Nanobody design against an Actinomycetes helix-turn-helix domain-containing protein

The target is a helix-turn-helix domain-containing protein from Actinomycetes, or possibly one domain of it: MDRMARVPSPIAALVGSRIVARRKELGISAAELSRRSGVSAANISFYENGRSLMNIGSLLRIASALEIDPSVLLDGVQLAVTEQQEYRG

The starting nanobody, numbered sequentially along its chain, is: QVQLQESGGGLVQAGGSLRLSCAASGSFREILLTDWDRQAPGKQRELVATINSGGDTYYADSVKGRFTISRDNAKNTVYLQMNSLKPEDTAVYYCNAIILLDDGSALLYWGQGTQVTVSS

Folding the sequences together gives this model.
Amino acid sequence: MDRMARVPSPIAALVGSRIVARRKELGISAAELSRRSGVSAANISFYENGRSLMNIGSLLRIASALEIDPSVLLDGVQLAVTEQQEYRG
Amino acid sequence: QVQLQESGGGLVQAGGSLRLSCAASGSFREILLTDWDRQAPGKQRELVATINSGGDTYYADSVKGRFTISRDNAKNTVYLQMNSLKPEDTAVYYCNAIILLDDGSALLYWGQGTQVTVSS
């Protein structure tokens, strides 16, 4: 758990960026994605903004609503690194 | 290697304005997500604003209507425009970002922080 603010996770942010990119490609709003997928608008926002990584059920619903194979949302996730950058200063 | 540098902090009178900048330097493909956080002395760090890869924005309730997050992709810089500043906005402001690197990996980067002091 983050000590104070919810720190975004690289894995969640990468998956979220795929959701945002595909949603905008289809020309649909986050609210419309919520309606299509049955996933709440609040959770869509958390996923798109890297705050939370969805469970597999939500991933499948979102991928179906975006008219893509779930593997598209996971492309490159194995390359995500959890290392923190050292400050240089 | 990628670095984030905040700038634009300082001392300002209540009701004034400041613009913070978070500039990313180095070699990378894309900034996927940028947050501005703040931490006042003796207080917990809090999320202030977010801009995601699609340009969608999110704000803490305490700053809605007064602060605006934006970005300039040509300069790899994210801004926080802070208007109608109050003494309660006094804090160290931090940017952090998830950046997609040329090899396809994504990493979280932080800046060192910039002090904002709002006098009454």
């Amino acid at each position: 758990m983050d000590r104070m603010a919810r720190v975004p996770s690289p894995i969640a942010a990468l998956v979220g960026s795929r959701i945002v990119a595909r949603r905008k490609e289809l020309g649909i709003s986050a609210a419309e994605l919520s309606r299509r997928s049955g996933v709440s608008a609040a959770n869509i926002s958390f996923y798109e903004n890297g705050r939370s990584l969805m469970n597999i059920g939500s991933l499948l619903r979102i991928a179906s609503a975006l008219e893509i194979d779930p593997s598209v949302l996971l492309d490159g996730v194995q390359l995500a690194v959890t290392e923190q950058q050292e400050y240089r200063g | 290697q990628v670095q984030l540098q905040e700038s634009g902090g300082g001392l300002v009178q209540a009701g004034g304005s400041l613009r913070l900048s978070c500039a990313a330097s180095g070699s990378f493909r894309e900034i996927l997500l940028t947050d501005w956080d703040r931490q006042a002395p003796g207080k917990q760090r809090e999320l202030v604003a977010t801009i995601n890869s699609g340009g969608d924005t999110y704000y803490a309730d305490s700053v809605k209507g007064r602060f605006t997050i934006s970005r300039d992709n040509a300069k790899n810089t994210v801004y926080l425009q802070m208007n109608s500043l109050k003494p309660e906005d006094t804090a160290v402001y931090y940017c952090n970002a998830i950046i997609l690197l040329d090899d396809g990996s994504a990493l979280l980067y932080w800046g060192q922080g910039t002090q904002v002091t709002v006098s009454s």

Every structure and binding outcome described here is a computational prediction, and none has been measured.

The first design is S53T+D56I, both in CDR2. Binder S53 grazes target S17 and V20, while binder D56 forms salt bridges with target R23 and K24, close to the like-charged E48. With this pair, the binder ends up with far worse predicted binding. No reliable pose emerges. Losing the salt bridges is a likely cause, though the threonine may contribute. The starting nanobody remains the parent sequence, the best design so far, on which the next is built.

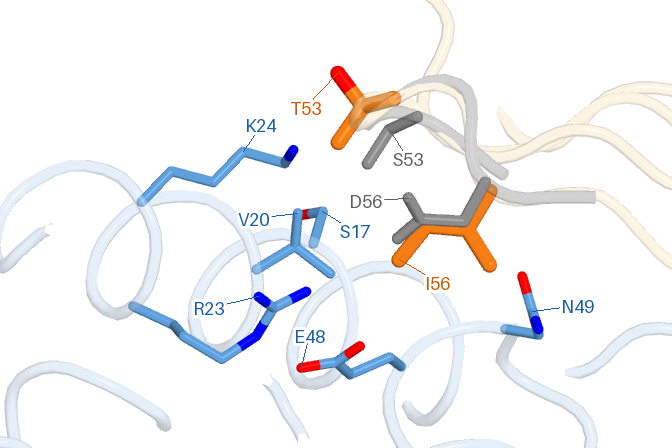
S53T+D56I near target S17, V20, R23 and K24, with old side chains in gray, new ones in orange and target residues in blue. Here and below, any dashes link polar atoms that lie close in one sampled model; only those that persist from model to model count as bonds in the text.

I98F+L108D changes CDR3, where I98 rests against target P8, P10 and A13, and binder L108 skims target V7, P8 and P10. Predicted binding falls steeply, and the pair is dropped. The binder cannot be placed with confidence. Phenylalanine may be too large for this patch, or aspartate too costly to bring against its nonpolar surface.

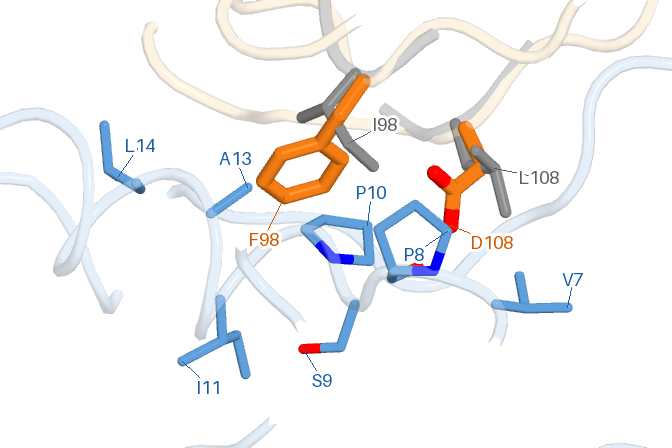
I98F+L108D laid onto the parent's pose, near target V7, P8, P10 and A13.

I98V+L107R alters the same isoleucine over target P8, P10 and A13, along with binder L107, which just reaches target P10. Carrying these mutations, the binder is predicted to interact more strongly, and this design becomes the parent sequence. V98 keeps the isoleucine's partners, R107 lightly contacts target P10 and E83, and binder W110 gains contact with target V7. The smaller valine may seat more easily, and arginine may benefit from the nearby glutamate, but their effects cannot be separated.

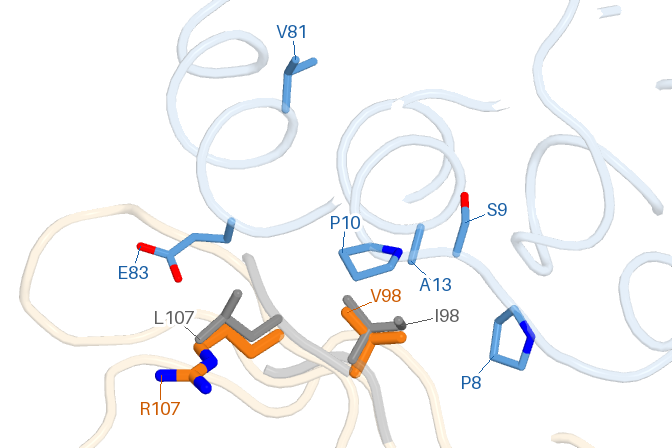
I98V+L107R with target P8, P10, A13 and E83.

D35N+Y58S replaces a CDR1 aspartate that lies against target P8 and forms a salt bridge with target R51, and a CDR2 tyrosine that brushes target N49. The pair appears inconsequential for predicted binding and is not kept. N35 retains only faint contact with the same partners, S58 still brushes target N49, and binder A106 settles against target P10. This salt bridge therefore seems dispensable, unless the other changes offset its loss.

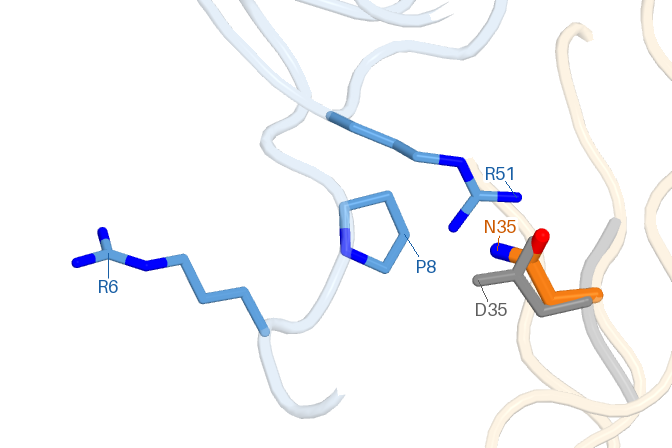
D35N with target R6, P8 and R51.

V98I+R107Y changes the valine over target P8, P10 and A13 and the arginine at the fringe of target P10 and E83. Here the binder ends up binding far worse in the prediction, so V98 and R107 stay. There is no dependable pose to inspect. Isoleucine is accommodated in the starting design, which suggests that the trouble lies with the tyrosine or with the combination.

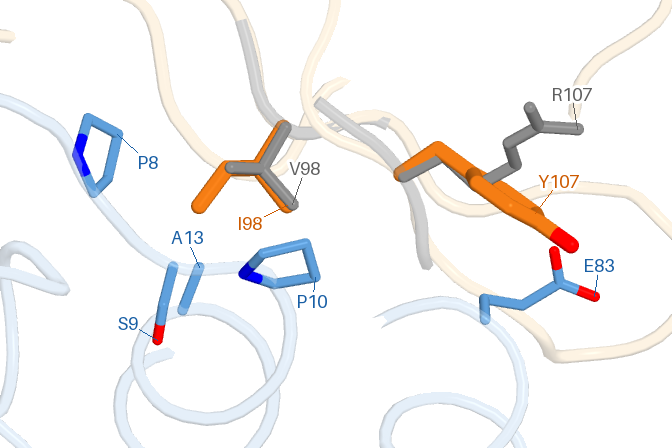
V98I+R107Y laid onto the parent's pose, near target P8, P10, A13 and E83.

S53K+D56G returns to the CDR2 serine beside target S17 and V20 and the aspartate paired with target R23 and K24. Predicted binding moves downward, and the parent sequence stands. K53 lies against target S17, but G56 has only a marginal contact with target N49. The salt bridges are gone, and removing an acid while adding a lysine probably makes the loop a poorer match for this basic stretch of helix.

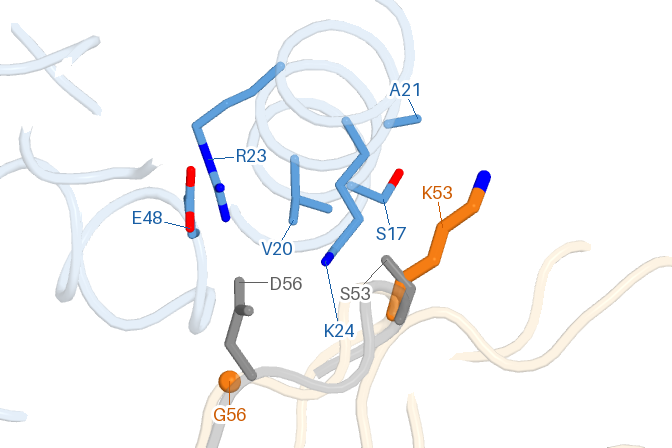
S53K+D56G with target S17, V20, R23 and K24.

G104Q adds a side chain to a CDR3 glycine that only just meets target L79. Carrying it, the binder forms a predicted interaction about equal to that of the parent sequence, which is retained. Q104 finds no steady partner on the target, so it may simply face solvent.

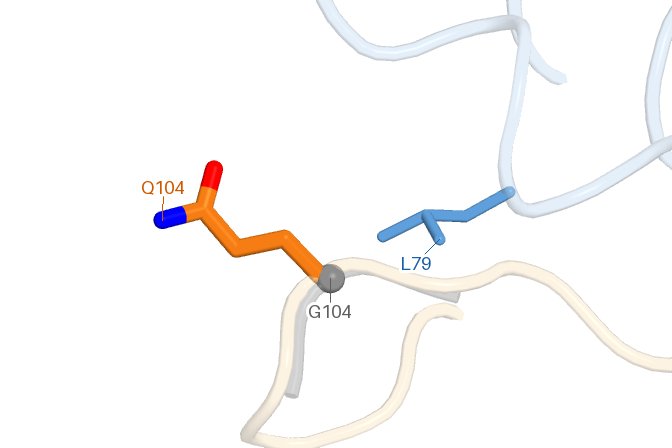
G104Q with target L79.

N52A+S53D changes neighbors in CDR2: N52 hydrogen-bonds to target N49, and S53 sits at the edge of target S17 and V20. The pair appears severely detrimental to predicted binding and is discarded. No trustworthy complex results. Alanine cannot make the side-chain hydrogen bond, a plausible cause, although a new charge near target V20 could also be unfavorable.

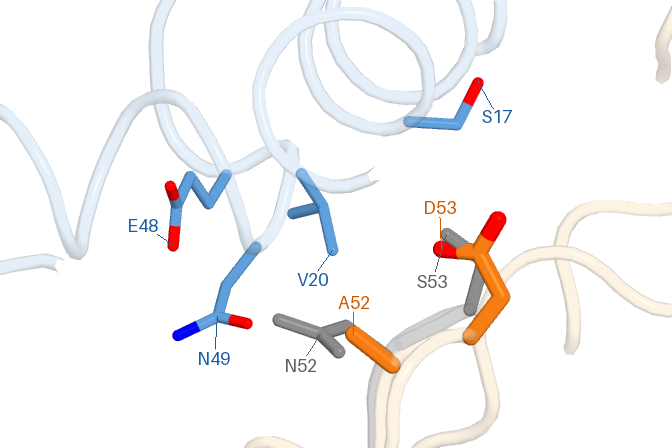
N52A+S53D laid onto the parent's pose, near target S17, V20, E48 and N49.

D103F+L108I involves two lightly engaged CDR3 residues, D103 near target L79 and L108 near target V7, P8 and P10. The binder ends up with about the same predicted binding as before, and neither mutation is carried forward. F103 makes no lasting contact, while I108 leans on target P8. The aromatic ring seems to go unused, and isoleucine is probably similar enough to leucine to serve in its place.

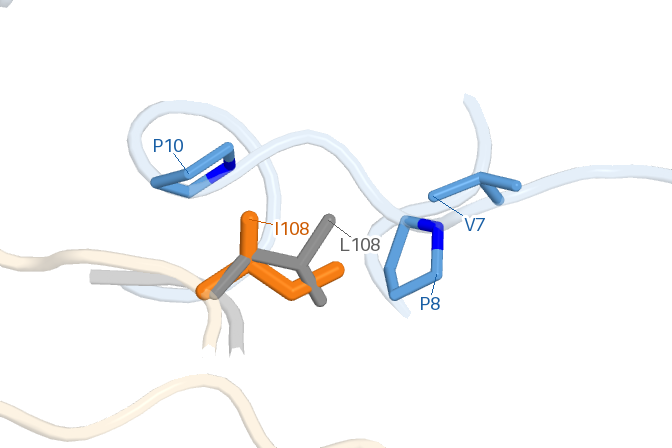
L108I with target V7, P8 and P10.

D56S+L108F replaces the aspartate that bridges to target R23 and K24 and the leucine that skims target V7, P8 and P10. The direction for predicted binding is sharply downward, leaving the parent sequence unchanged. The binder's placement becomes uncertain. Serine lacks the charge needed for the salt bridges, and phenylalanine may also crowd the target's prolines.

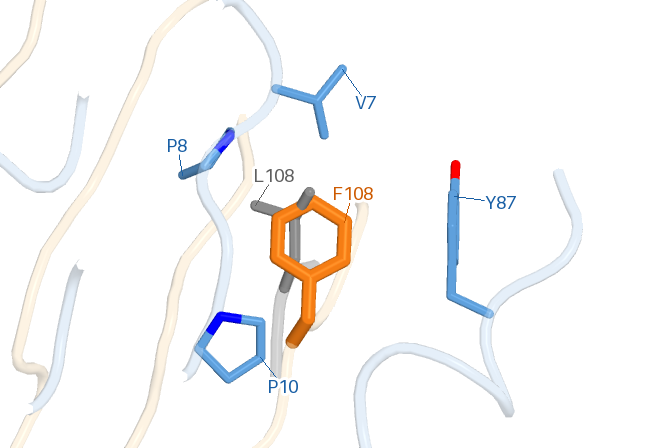
L108F with target V7, P8, P10 and Y87.

L108W changes only that leucine beside target V7, P8 and P10. With tryptophan there, the modelled interaction is weaker than that of the parent sequence, and leucine stays. W108 presses against target V7, but the framework residue W110 loses its own contact with that valine. The large ring seems to displace an existing interaction, so closer contact at one position need not improve the whole interface.

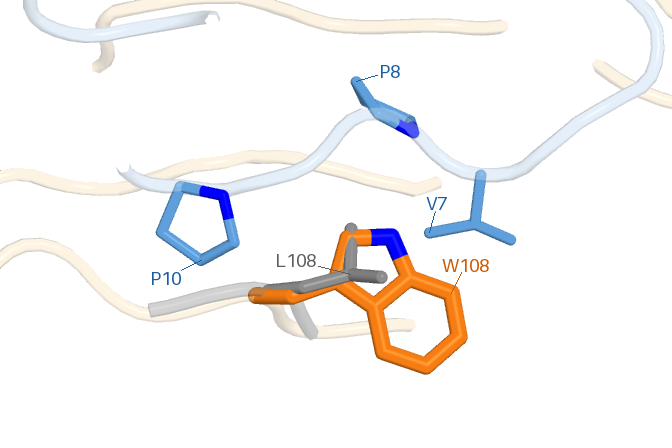
L108W with target V7, P8 and P10.

V98H+L108M alters the valine seated on target P8, P10 and A13 together with the leucine bordering target V7, P8 and P10. The combination appears highly detrimental to computed binding and is set aside. It yields no credible pose. A larger, polar histidine likely suits this nonpolar patch poorly, though methionine is not tested alone.

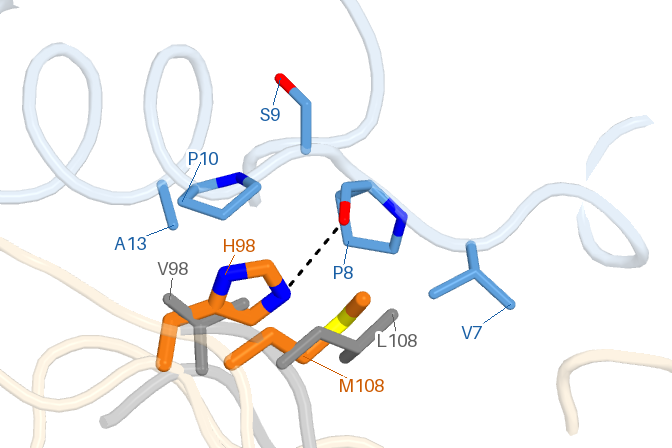
V98H+L108M with target V7, P8, P10 and A13.

N52Y replaces just the asparagine that hydrogen-bonds to target N49. The binder ends up far worse in predicted binding, so N52 is retained. No well-defined pose is found, and this time a single mutation is responsible. The site probably needs a compact polar side chain, although the loss of the hydrogen bond cannot be distinguished from the added bulk.

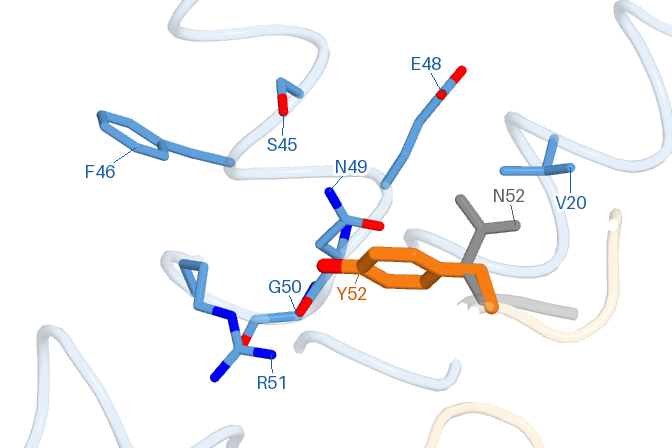
N52Y laid onto the parent's pose, near target V20, S45, E48 and N49.

D56Q+A106L changes the acidic partner of target R23 and K24 and a CDR3 alanine in slight contact with target P10. Predicted binding drops a long way, and the parent sequence is kept. The complex is too uncertain for its contacts to be read. Glutamine is polar but neutral, which suggests that polarity cannot stand in for charge at position 56, though leucine may also fit badly at 106.

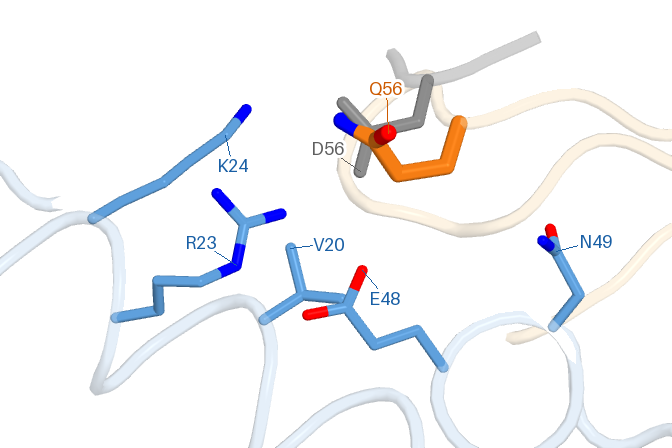
D56Q with target R23, K24, E48 and N49.

L33V+S53Y shortens a CDR1 leucine lying against target P8, A13 and N49 and enlarges the serine that grazes target S17 and V20. Carrying both, the binder has a stronger predicted interaction, and this design becomes the parent sequence. V33 keeps target P8 and N49, and Y53 lies against target S17 and A21, a helical turn apart. Binder L32 gains contact with target A13 and binder N52 fits more closely against target N49, although binder R45 now approaches the like-charged target R6. The tyrosine may cover more of the helix while the valine lets its neighbors settle, but neither can be credited alone.

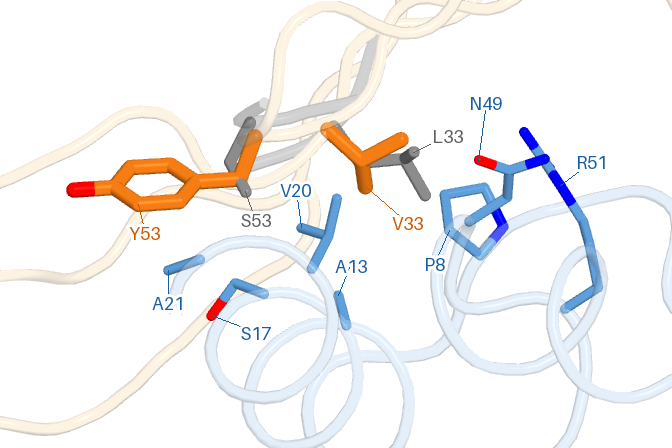
L33V+S53Y with target P8, A13, S17, A21 and N49.

A106P changes the CDR3 alanine, which in the current parent sequence rests on target P10. The mutation appears beneficial to predicted binding and is carried forward. P106 keeps that contact and also reaches target L14 and A80. Its ring likely fills a nonpolar space that alanine leaves open, and it may also stiffen the loop in a useful shape.

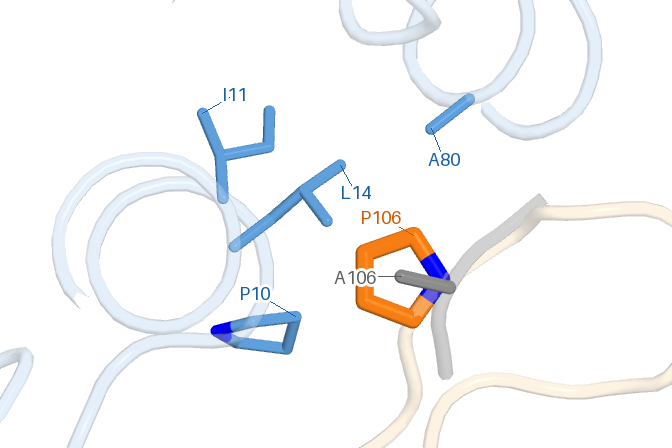
A106P with target P10, I11, L14 and A80.

S105I+R107I changes the residues flanking that proline, with S105 in passing contact with target E83 and R107 with target P10. The binder is predicted to end up binding about as well as before, and the parent sequence stays. I105 meets target L79 and E83, I107 meets target Y87, and binder L100 gains contact with target L14. These added contacts do not explain the unchanged outcome.

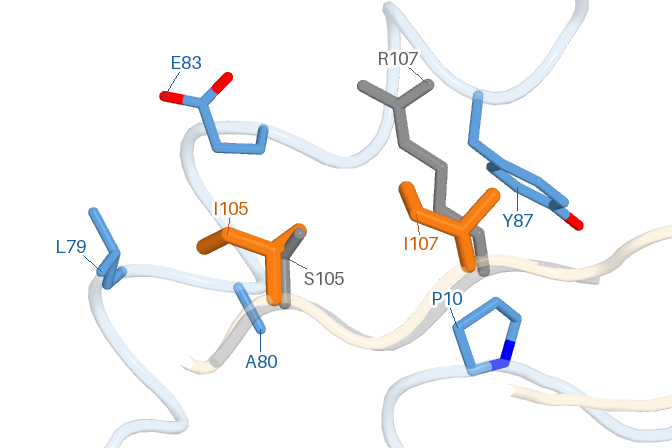
S105I+R107I with target P10, L79, E83 and Y87.

The best design overall is L33V+S53Y+I98V+A106P+L107R. It has a confidently modelled interface and is predicted to bind far better than the starting nanobody. Its sequence is: QVQLQESGGGLVQAGGSLRLSCAASGSFREILVTDWDRQAPGKQRELVATINYGGDTYYADSVKGRFTISRDNAKNTVYLQMNSLKPEDTAVYYCNAVILLDDGSPRLYWGQGTQVTVSS

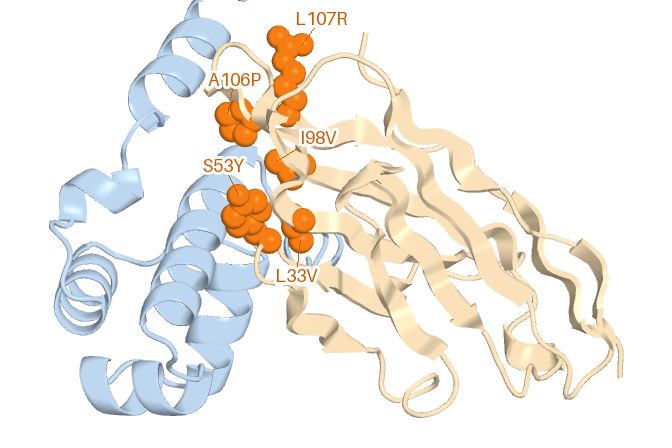
The whole final complex, with the target in pale blue, the binder in pale orange and the side chains that differ from the start as orange spheres.

On the polar side of this target, the predictions favor keeping binder N52 for its hydrogen bond to target N49, and binder D56 for its salt bridges to target R23 and K24. Every design that replaces either has poorer predicted binding, although D56 is never changed alone. Binder T50 and D35 both engage target R51, but the D35 salt bridge seems less important.

On the nonpolar side, the predictions favor compact hydrophobic side chains: valine at binder position 98 over target P8, P10 and A13, valine at 33 beside target P8, and proline at 106 against target P10, L14 and A80. Binder L32 and W110 add contacts with the target helix and target V7, respectively. Tyrosine at 53, along target S17 and A21, and arginine at 107 belong to the favored combination, but only the proline's benefit is isolated.

The predictions argue against tyrosine at binder position 52 and tryptophan at 108 and, on the evidence of paired mutations, against ring side chains at 98 or a neutral residue at 56. The larger side chains tried at 103 to 105 bring no predicted gain. What the models favor for this target is a close fit of modest side chains around its P8 and P10, with the polar anchors of CDR2 left intact.